# Editing a minibinder against Tol-pal system-associated acyl-CoA thioesterase

The target is the Tol-pal system-associated acyl-CoA thioesterase from Endozoicomonadaceae.

Target sequence: MFLCDSEPFSISVRVYFEDTDAGGIVFYVNYLKFMERARTELLRTLDFASGEMLAKNRIIVVADAHVKYHLPARLDDVLDVTAELDSVGRSRIIFHQQVLQEHSKKVLCTGRIVVACLNMESMKPAPLPTNIQTTMLHAVSDKPR

Starting binder: SPFRPLELVIRNTPPRDDEEVPGAGPDPDAAPRLSRATLDVAARAIRAALRAGSRATDPGRHRGTRIEVDVRLLPQ

This is the structural model for those sequences.
Amino acid sequence: MFLCDSEPFSISVRVYFEDTDAGGIVFYVNYLKFMERARTELLRTLDFASGEMLAKNRIIVVADAHVKYHLPARLDDVLDVTAELDSVGRSRIIFHQQVLQEHSKKVLCTGRIVVACLNMESMKPAPLPTNIQTTMLHAVSDKPR
Amino acid sequence: SPFRPLELVIRNTPPRDDEEVPGAGPDPDAAPRLSRATLDVAARAIRAALRAGSRATDPGRHRGTRIEVDVRLLPQ
């Protein structure tokens, strides 16, 4: 559902007690899990074929992540977790992501996430299957501004 | 504990072509996207940076991949 044509893809996440630490705020690594869920759901909307990845002996992993944490999320907050495709290469996909508090639209966390395709047996870089590359490239060219 | 703004950098470096990879082959625990090992290294580095009040780095390895995490507290 789009409230505005320029809004990036996002998912809604409610903070549960298990997401918080003793200080009552979301522990930092749990933001990584929220962002990973958002990337998974974005790829699902793009018909990303994980079966073909396995058939070609490929996996995707986070190769690089650069995350900045600005403001805390707390128990029972509702968060908008965004995911945008910045670029798609032969063996890499770059995402830009934000975690916002739903009500206030305050940006709590931002991330630039590089996902790399590896050969599952060697764990060394390998190209994305061609059809997946094509689908992802079309999605980058069609994304809203 | 109060919230501390911080910057987290994770770098996962695959094995070099001339390195042997212990346990190569399918790993049912090698979750696509983010590994449990990477999350554990990140958590450890964050807690270290918070205790030190400054910066922390933490190296790790998982199936030949080098995991490097750098955490820096940001000004409030």

Every structure and outcome here is a computed prediction, with no binding experiment behind it.

## Step 1

What happens when E7->A shortens a side chain on the binder's first strand?

Prediction: The design ranks about the same. E7 hydrogen-bonds to target H66 and lies against K68, while alanine only grazes target V67 and K68, so the glutamate seems dispensable. The reference, the best design so far, changes only when a step ranks better, and remains the starting binder.

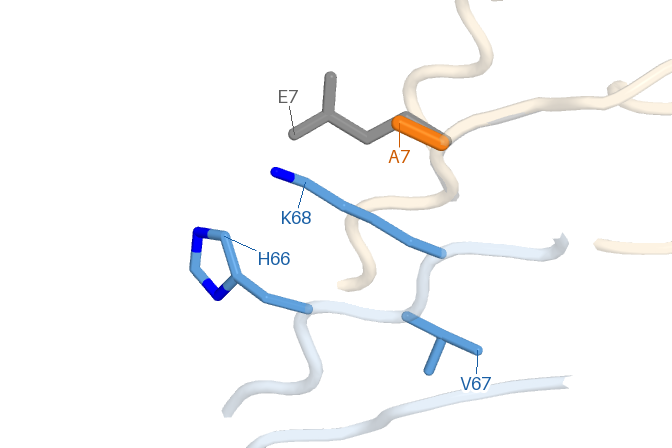
E7->A, with the old side chain in gray, the new one in orange and target H66, V67 and K68 in blue. Each close-up shows one of several predicted models, with close polar atoms joined by dashes; the text counts only contacts that most of the models share.

## Step 2

Does removing a loop charge with R16->S matter?

Prediction: Expected affinity hardly moves. Arginine and serine both merely brush target K124, leaving little contact to lose.

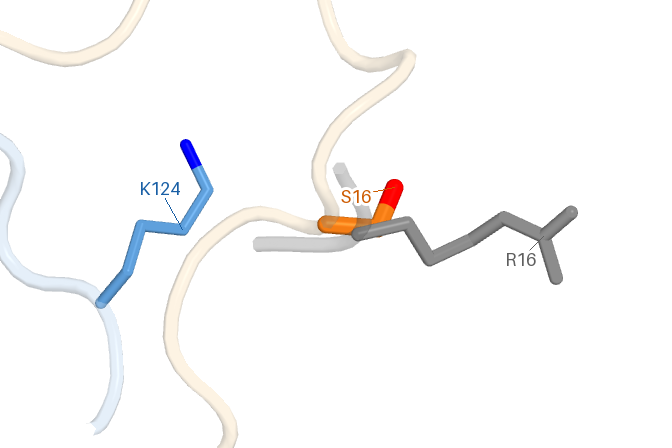
R16->S beside target K124.

## Step 3

How does P5->I, just before the first strand, fare?

Prediction: It ranks worse. Proline skims target Y69 and H70, whereas isoleucine rests against Y28 and Y69 and makes a backbone hydrogen bond to Y28. However, binder L6 loses its packing against those tyrosines, and binder A43 leaves target F27. The new contacts may cost more than they bring.

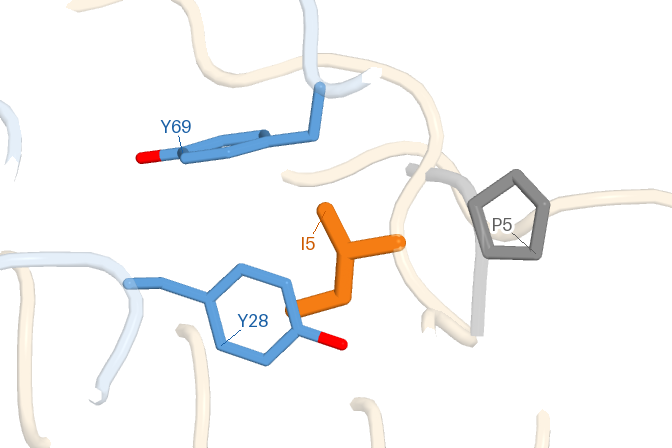
P5->I with target Y28 and Y69, the old binder overlaid on the new pose.

## Step 4

What follows from F3->I/L6->V/N12->D?

Prediction: The combination is expected to reduce affinity. Binder I3 keeps target Y28, L71 and P72 but loses I25, Y69 and H70. On the strand, V6 retains leucine's partners, while D12 gives up a hydrogen bond to the target V62 backbone and packing against A63. Positions 3 and 12 are plausible causes, though neither is isolated.

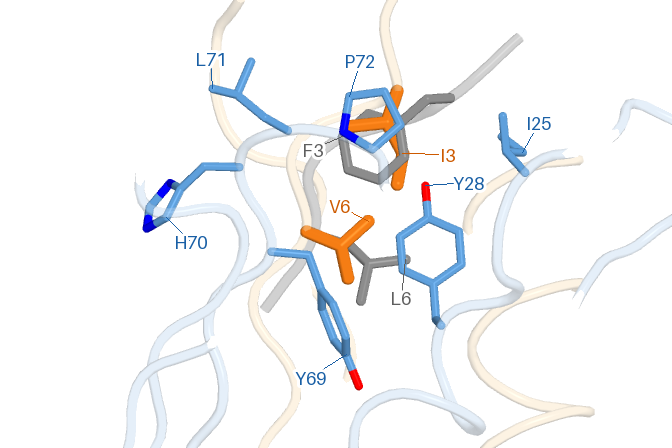
F3->I/L6->V among target I25, Y28, Y69, H70, L71 and P72.

## Step 5

What does P32->Y do in the binder's helix?

Prediction: It is predicted to improve binding, and the design becomes the reference. Proline grazes target E36 and I60, yet tyrosine finds no lasting partner. Elsewhere, binder P15, P26 and A31 gain contact with target K124, E121 and I59, respectively, while binder R33 and L34 lose some packing. The benefit may be indirect, with proline's replacement letting the helix and preceding loop settle differently.

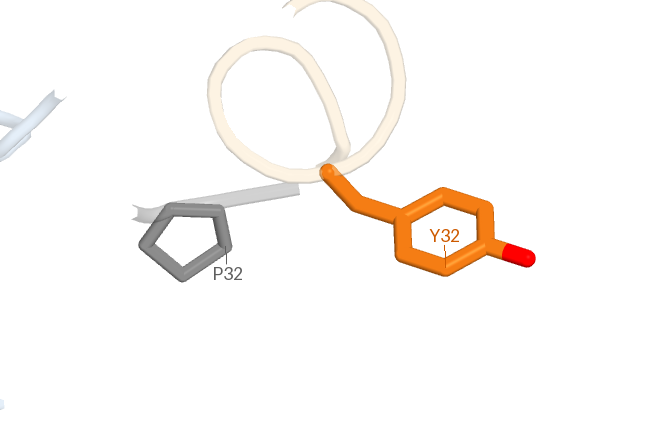
P32->Y, the old binder overlaid on the new pose, with no target residue near enough to draw.

## Step 6

Does T65->V, on the third strand, change the ranking?

Prediction: It stays about level. Exchanging a hydroxyl for a methyl turns a glancing contact with target M123 into nonpolar packing, apparently too small a gain to matter.

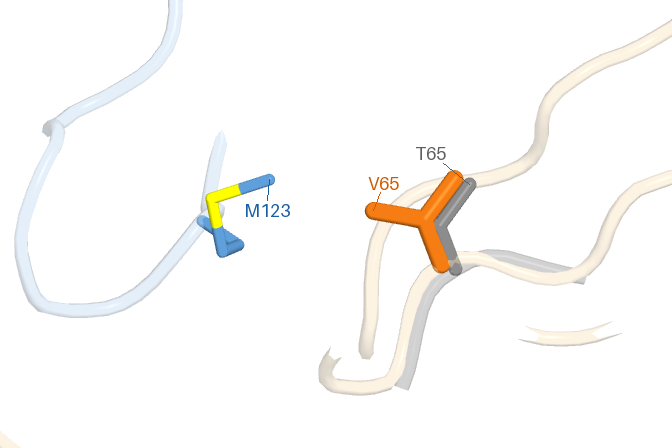
T65->V beside target M123.

## Step 7

Where does E7->L/A30->Y/A31->W land?

Prediction: This design is expected to be a weaker binder. In the helix, Y30 settles against target I59 and M123, and W31 keeps alanine's contact with I59. Binder L7 loses the hydrogen bond to target H66, while binder P15 and E19 lose contacts with target K124. Since alanine at 7 is tolerated, the missing H66 bond alone is an unlikely explanation; the bulky helix residues may disturb the loop.

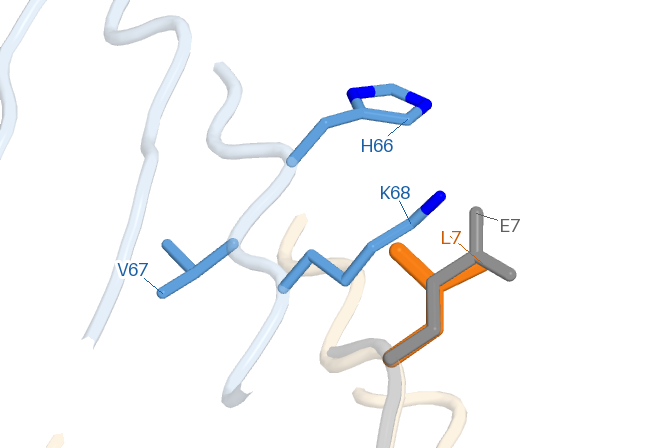
E7->L with target H66, V67 and K68.

## Step 8

And how does E7->Y/D58->R/H62->F compare?

Prediction: It ranks better, and all three edits join Y32 in the reference. Binder Y7 preserves the hydrogen bond to target H66 and lies along H66, V67 and K68. On the second strand, F62 reaches target M123 where histidine had no stable partner; position 58 has none before or after. Aromatic rings suit methionine's flexible, nonpolar side chain, but no single edit can take the credit.

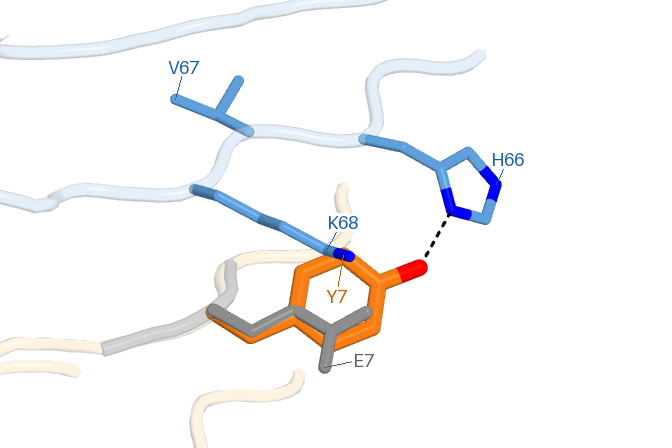
E7->Y with target H66, V67 and K68.

## Step 9

What if L8->V shortens the next strand residue?

Prediction: Binding is expected to stay similar. Side-chain contact shifts from target V67 to Y69, while the backbone hydrogen bond with V67 survives. Valine suits strands, which may help preserve the pairing.

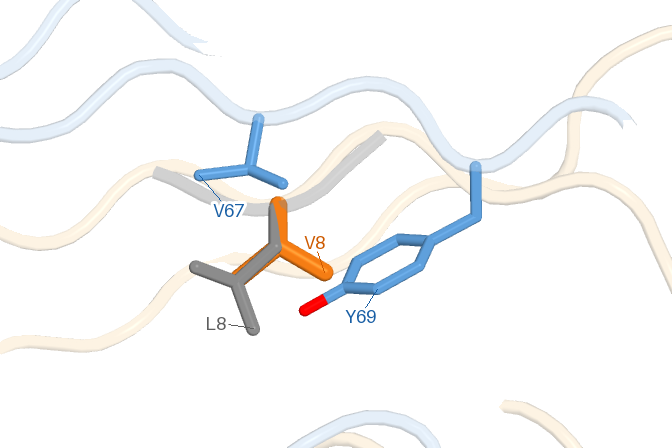
L8->V with target V67 and Y69.

## Step 10

How does the first strand respond to N12->W?

Prediction: The ranking is essentially unchanged. Tryptophan keeps the backbone pairing with target A63 and reaches L118, but loses asparagine's hydrogen bond to the V62 backbone. Added nonpolar contact may offset the polar loss.

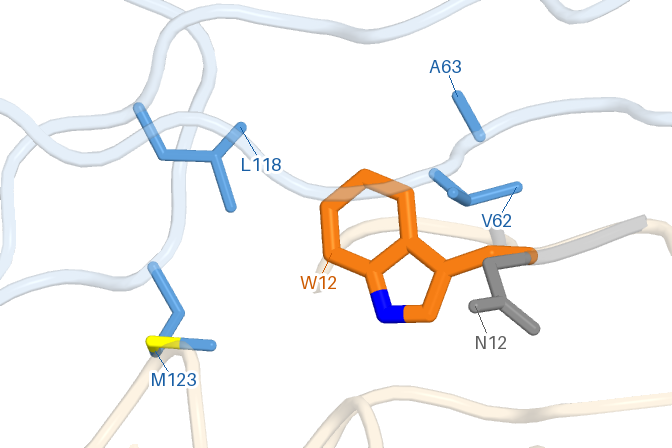
N12->W among target V62, A63, L118 and M123.

## Step 11

What comes of Y7->E/P14->F/R47->S?

Prediction: The design ranks alongside the reference. Binder P14 meets target P125, and phenylalanine adds V61, A63, A116 and L118. Meanwhile, binder E7 loses target V67, and binder S47 and I46 no longer rest against target F27. Gains and losses may cancel, and the reference keeps Y7.

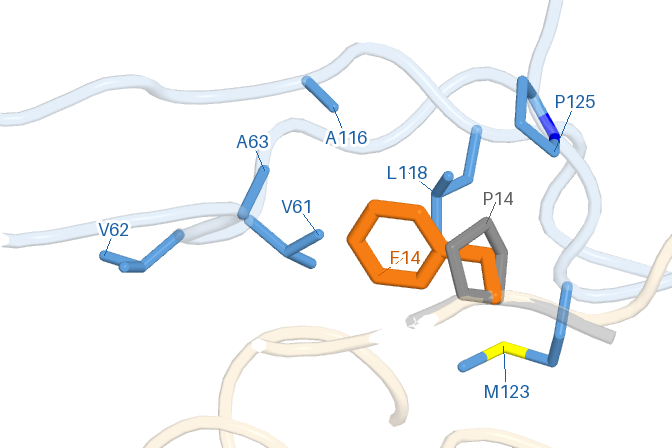
P14->F among target V61, V62, A63, A116, L118, M123 and P125.

## Step 12

What does P5->L bring?

Prediction: Little changes in predicted binding. Leucine firms up proline's faint contact with target H70. Unlike isoleucine earlier, it leaves binder L6's packing intact, which may explain the tolerance, although the reference has also changed.

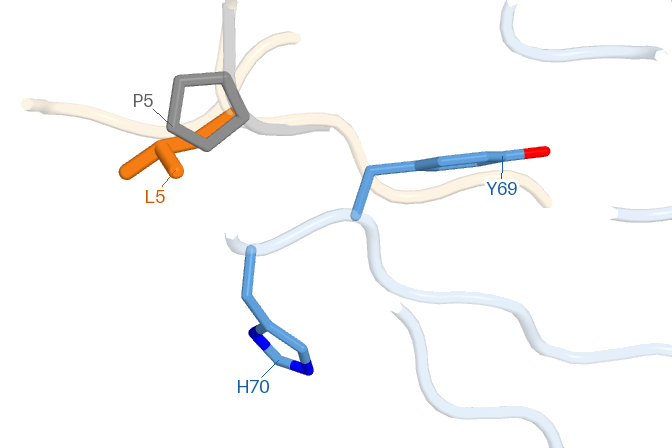
P5->L beside target Y69 and H70.

## Step 13

Does R11->S affect the strand's hold?

Prediction: The design ranks much the same. In the starting binder, R11 forms a salt bridge with target D64, but in the reference it only skims A63 and D64, as serine does.

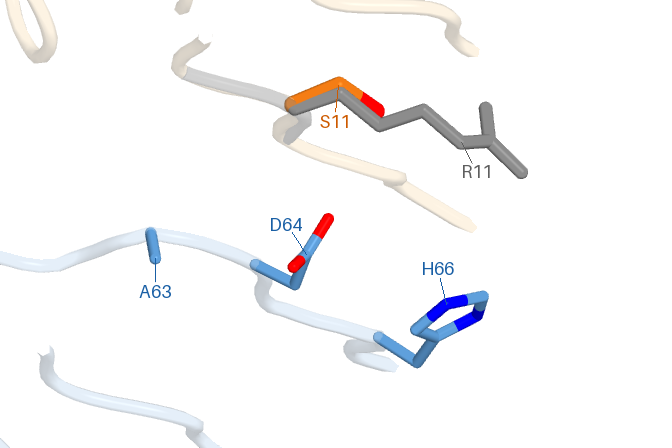
R11->S with target A63, D64 and H66.

## Step 14

What happens when F3->L removes an aromatic ring?

Prediction: Comparable affinity is expected. Leucine loses target H70 but holds I25, Y28, Y69, L71 and P72, suggesting that an aliphatic side chain can also cover this largely nonpolar patch.

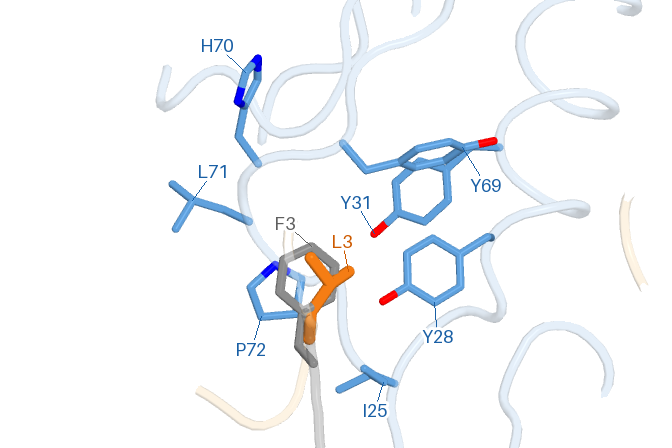
F3->L among target I25, Y28, Y31, Y69, H70, L71 and P72.

## Step 15

How does the long loop take P26->Q?

Prediction: It ranks neither clearly better nor worse. Proline's packing against target M120 and E121 gives way to a hydrogen bond with N57, apparently an even trade.

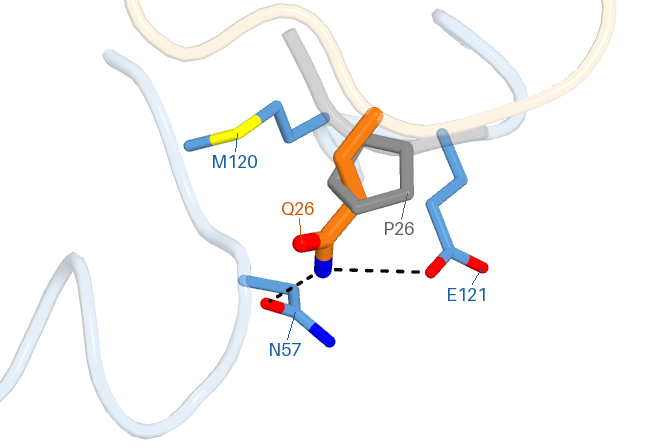
P26->Q with target N57, M120 and E121.

## Step 16

What is the effect of F3->M/P26->N/P28->V?

Prediction: Modelled binding holds about steady. Flexible, nonpolar M3 retains all of phenylalanine's partners. Binder N26 loses target M120 and E121, and binder position 28 remains peripheral, suggesting that this stretch of loop contributes little.

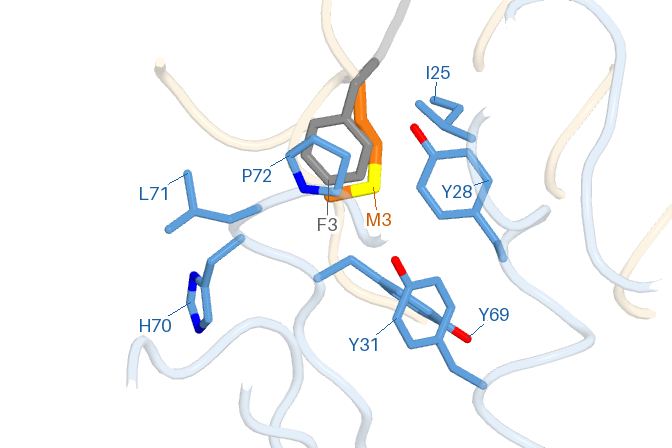
F3->M among target I25, Y28, Y31, Y69, H70, L71 and P72.

## What the target wants

The best design comes from step 8 and carries E7->Y/P32->Y/D58->R/H62->F. It ranks far better than the start, and its interface is predicted with confidence.

Final binder: SPFRPLYLVIRNTPPRDDEEVPGAGPDPDAAYRLSRATLDVAARAIRAALRAGSRATRPGRFRGTRIEVDVRLLPQ

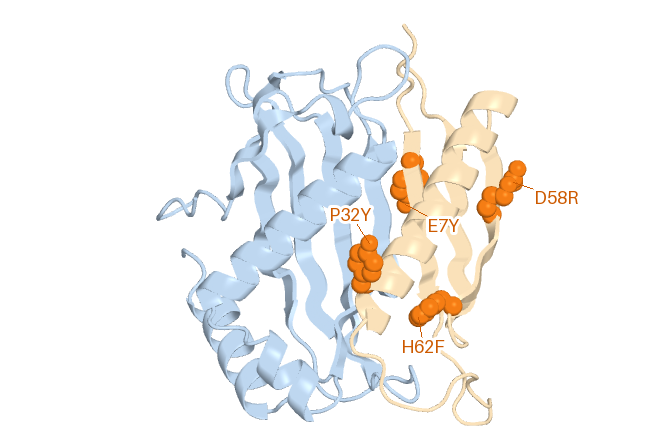
The final complex, with the target pale blue, the binder pale orange and side chains that differ from the start as orange spheres.

The predictions favor a binder strand whose positions 6, 8, 10 and 12 pair through the backbone with target Y69, V67, A65 and A63. Its side chains have some freedom: valine serves at 8 and tryptophan at 12. Position 3 suits a sizeable nonpolar residue, such as F, L or M, reaching target I25, Y28 and Y69. On the helix, nonpolar L39, A43 and I46 cover the target surface around F27, Y28 and L32.

The predictions also favor tyrosine over proline at binder 32, and Y7, R58 and F62 as a set, with the rings meeting target H66 to K68 and M123. They disfavor isoleucine at 5 and the combinations F3->I/L6->V/N12->D and E7->L/A30->Y/A31->W. By inference, it is best to avoid edits that pull binder L6 off the target's tyrosines or loosen the binder's loop from target K124, even when they add contacts nearby.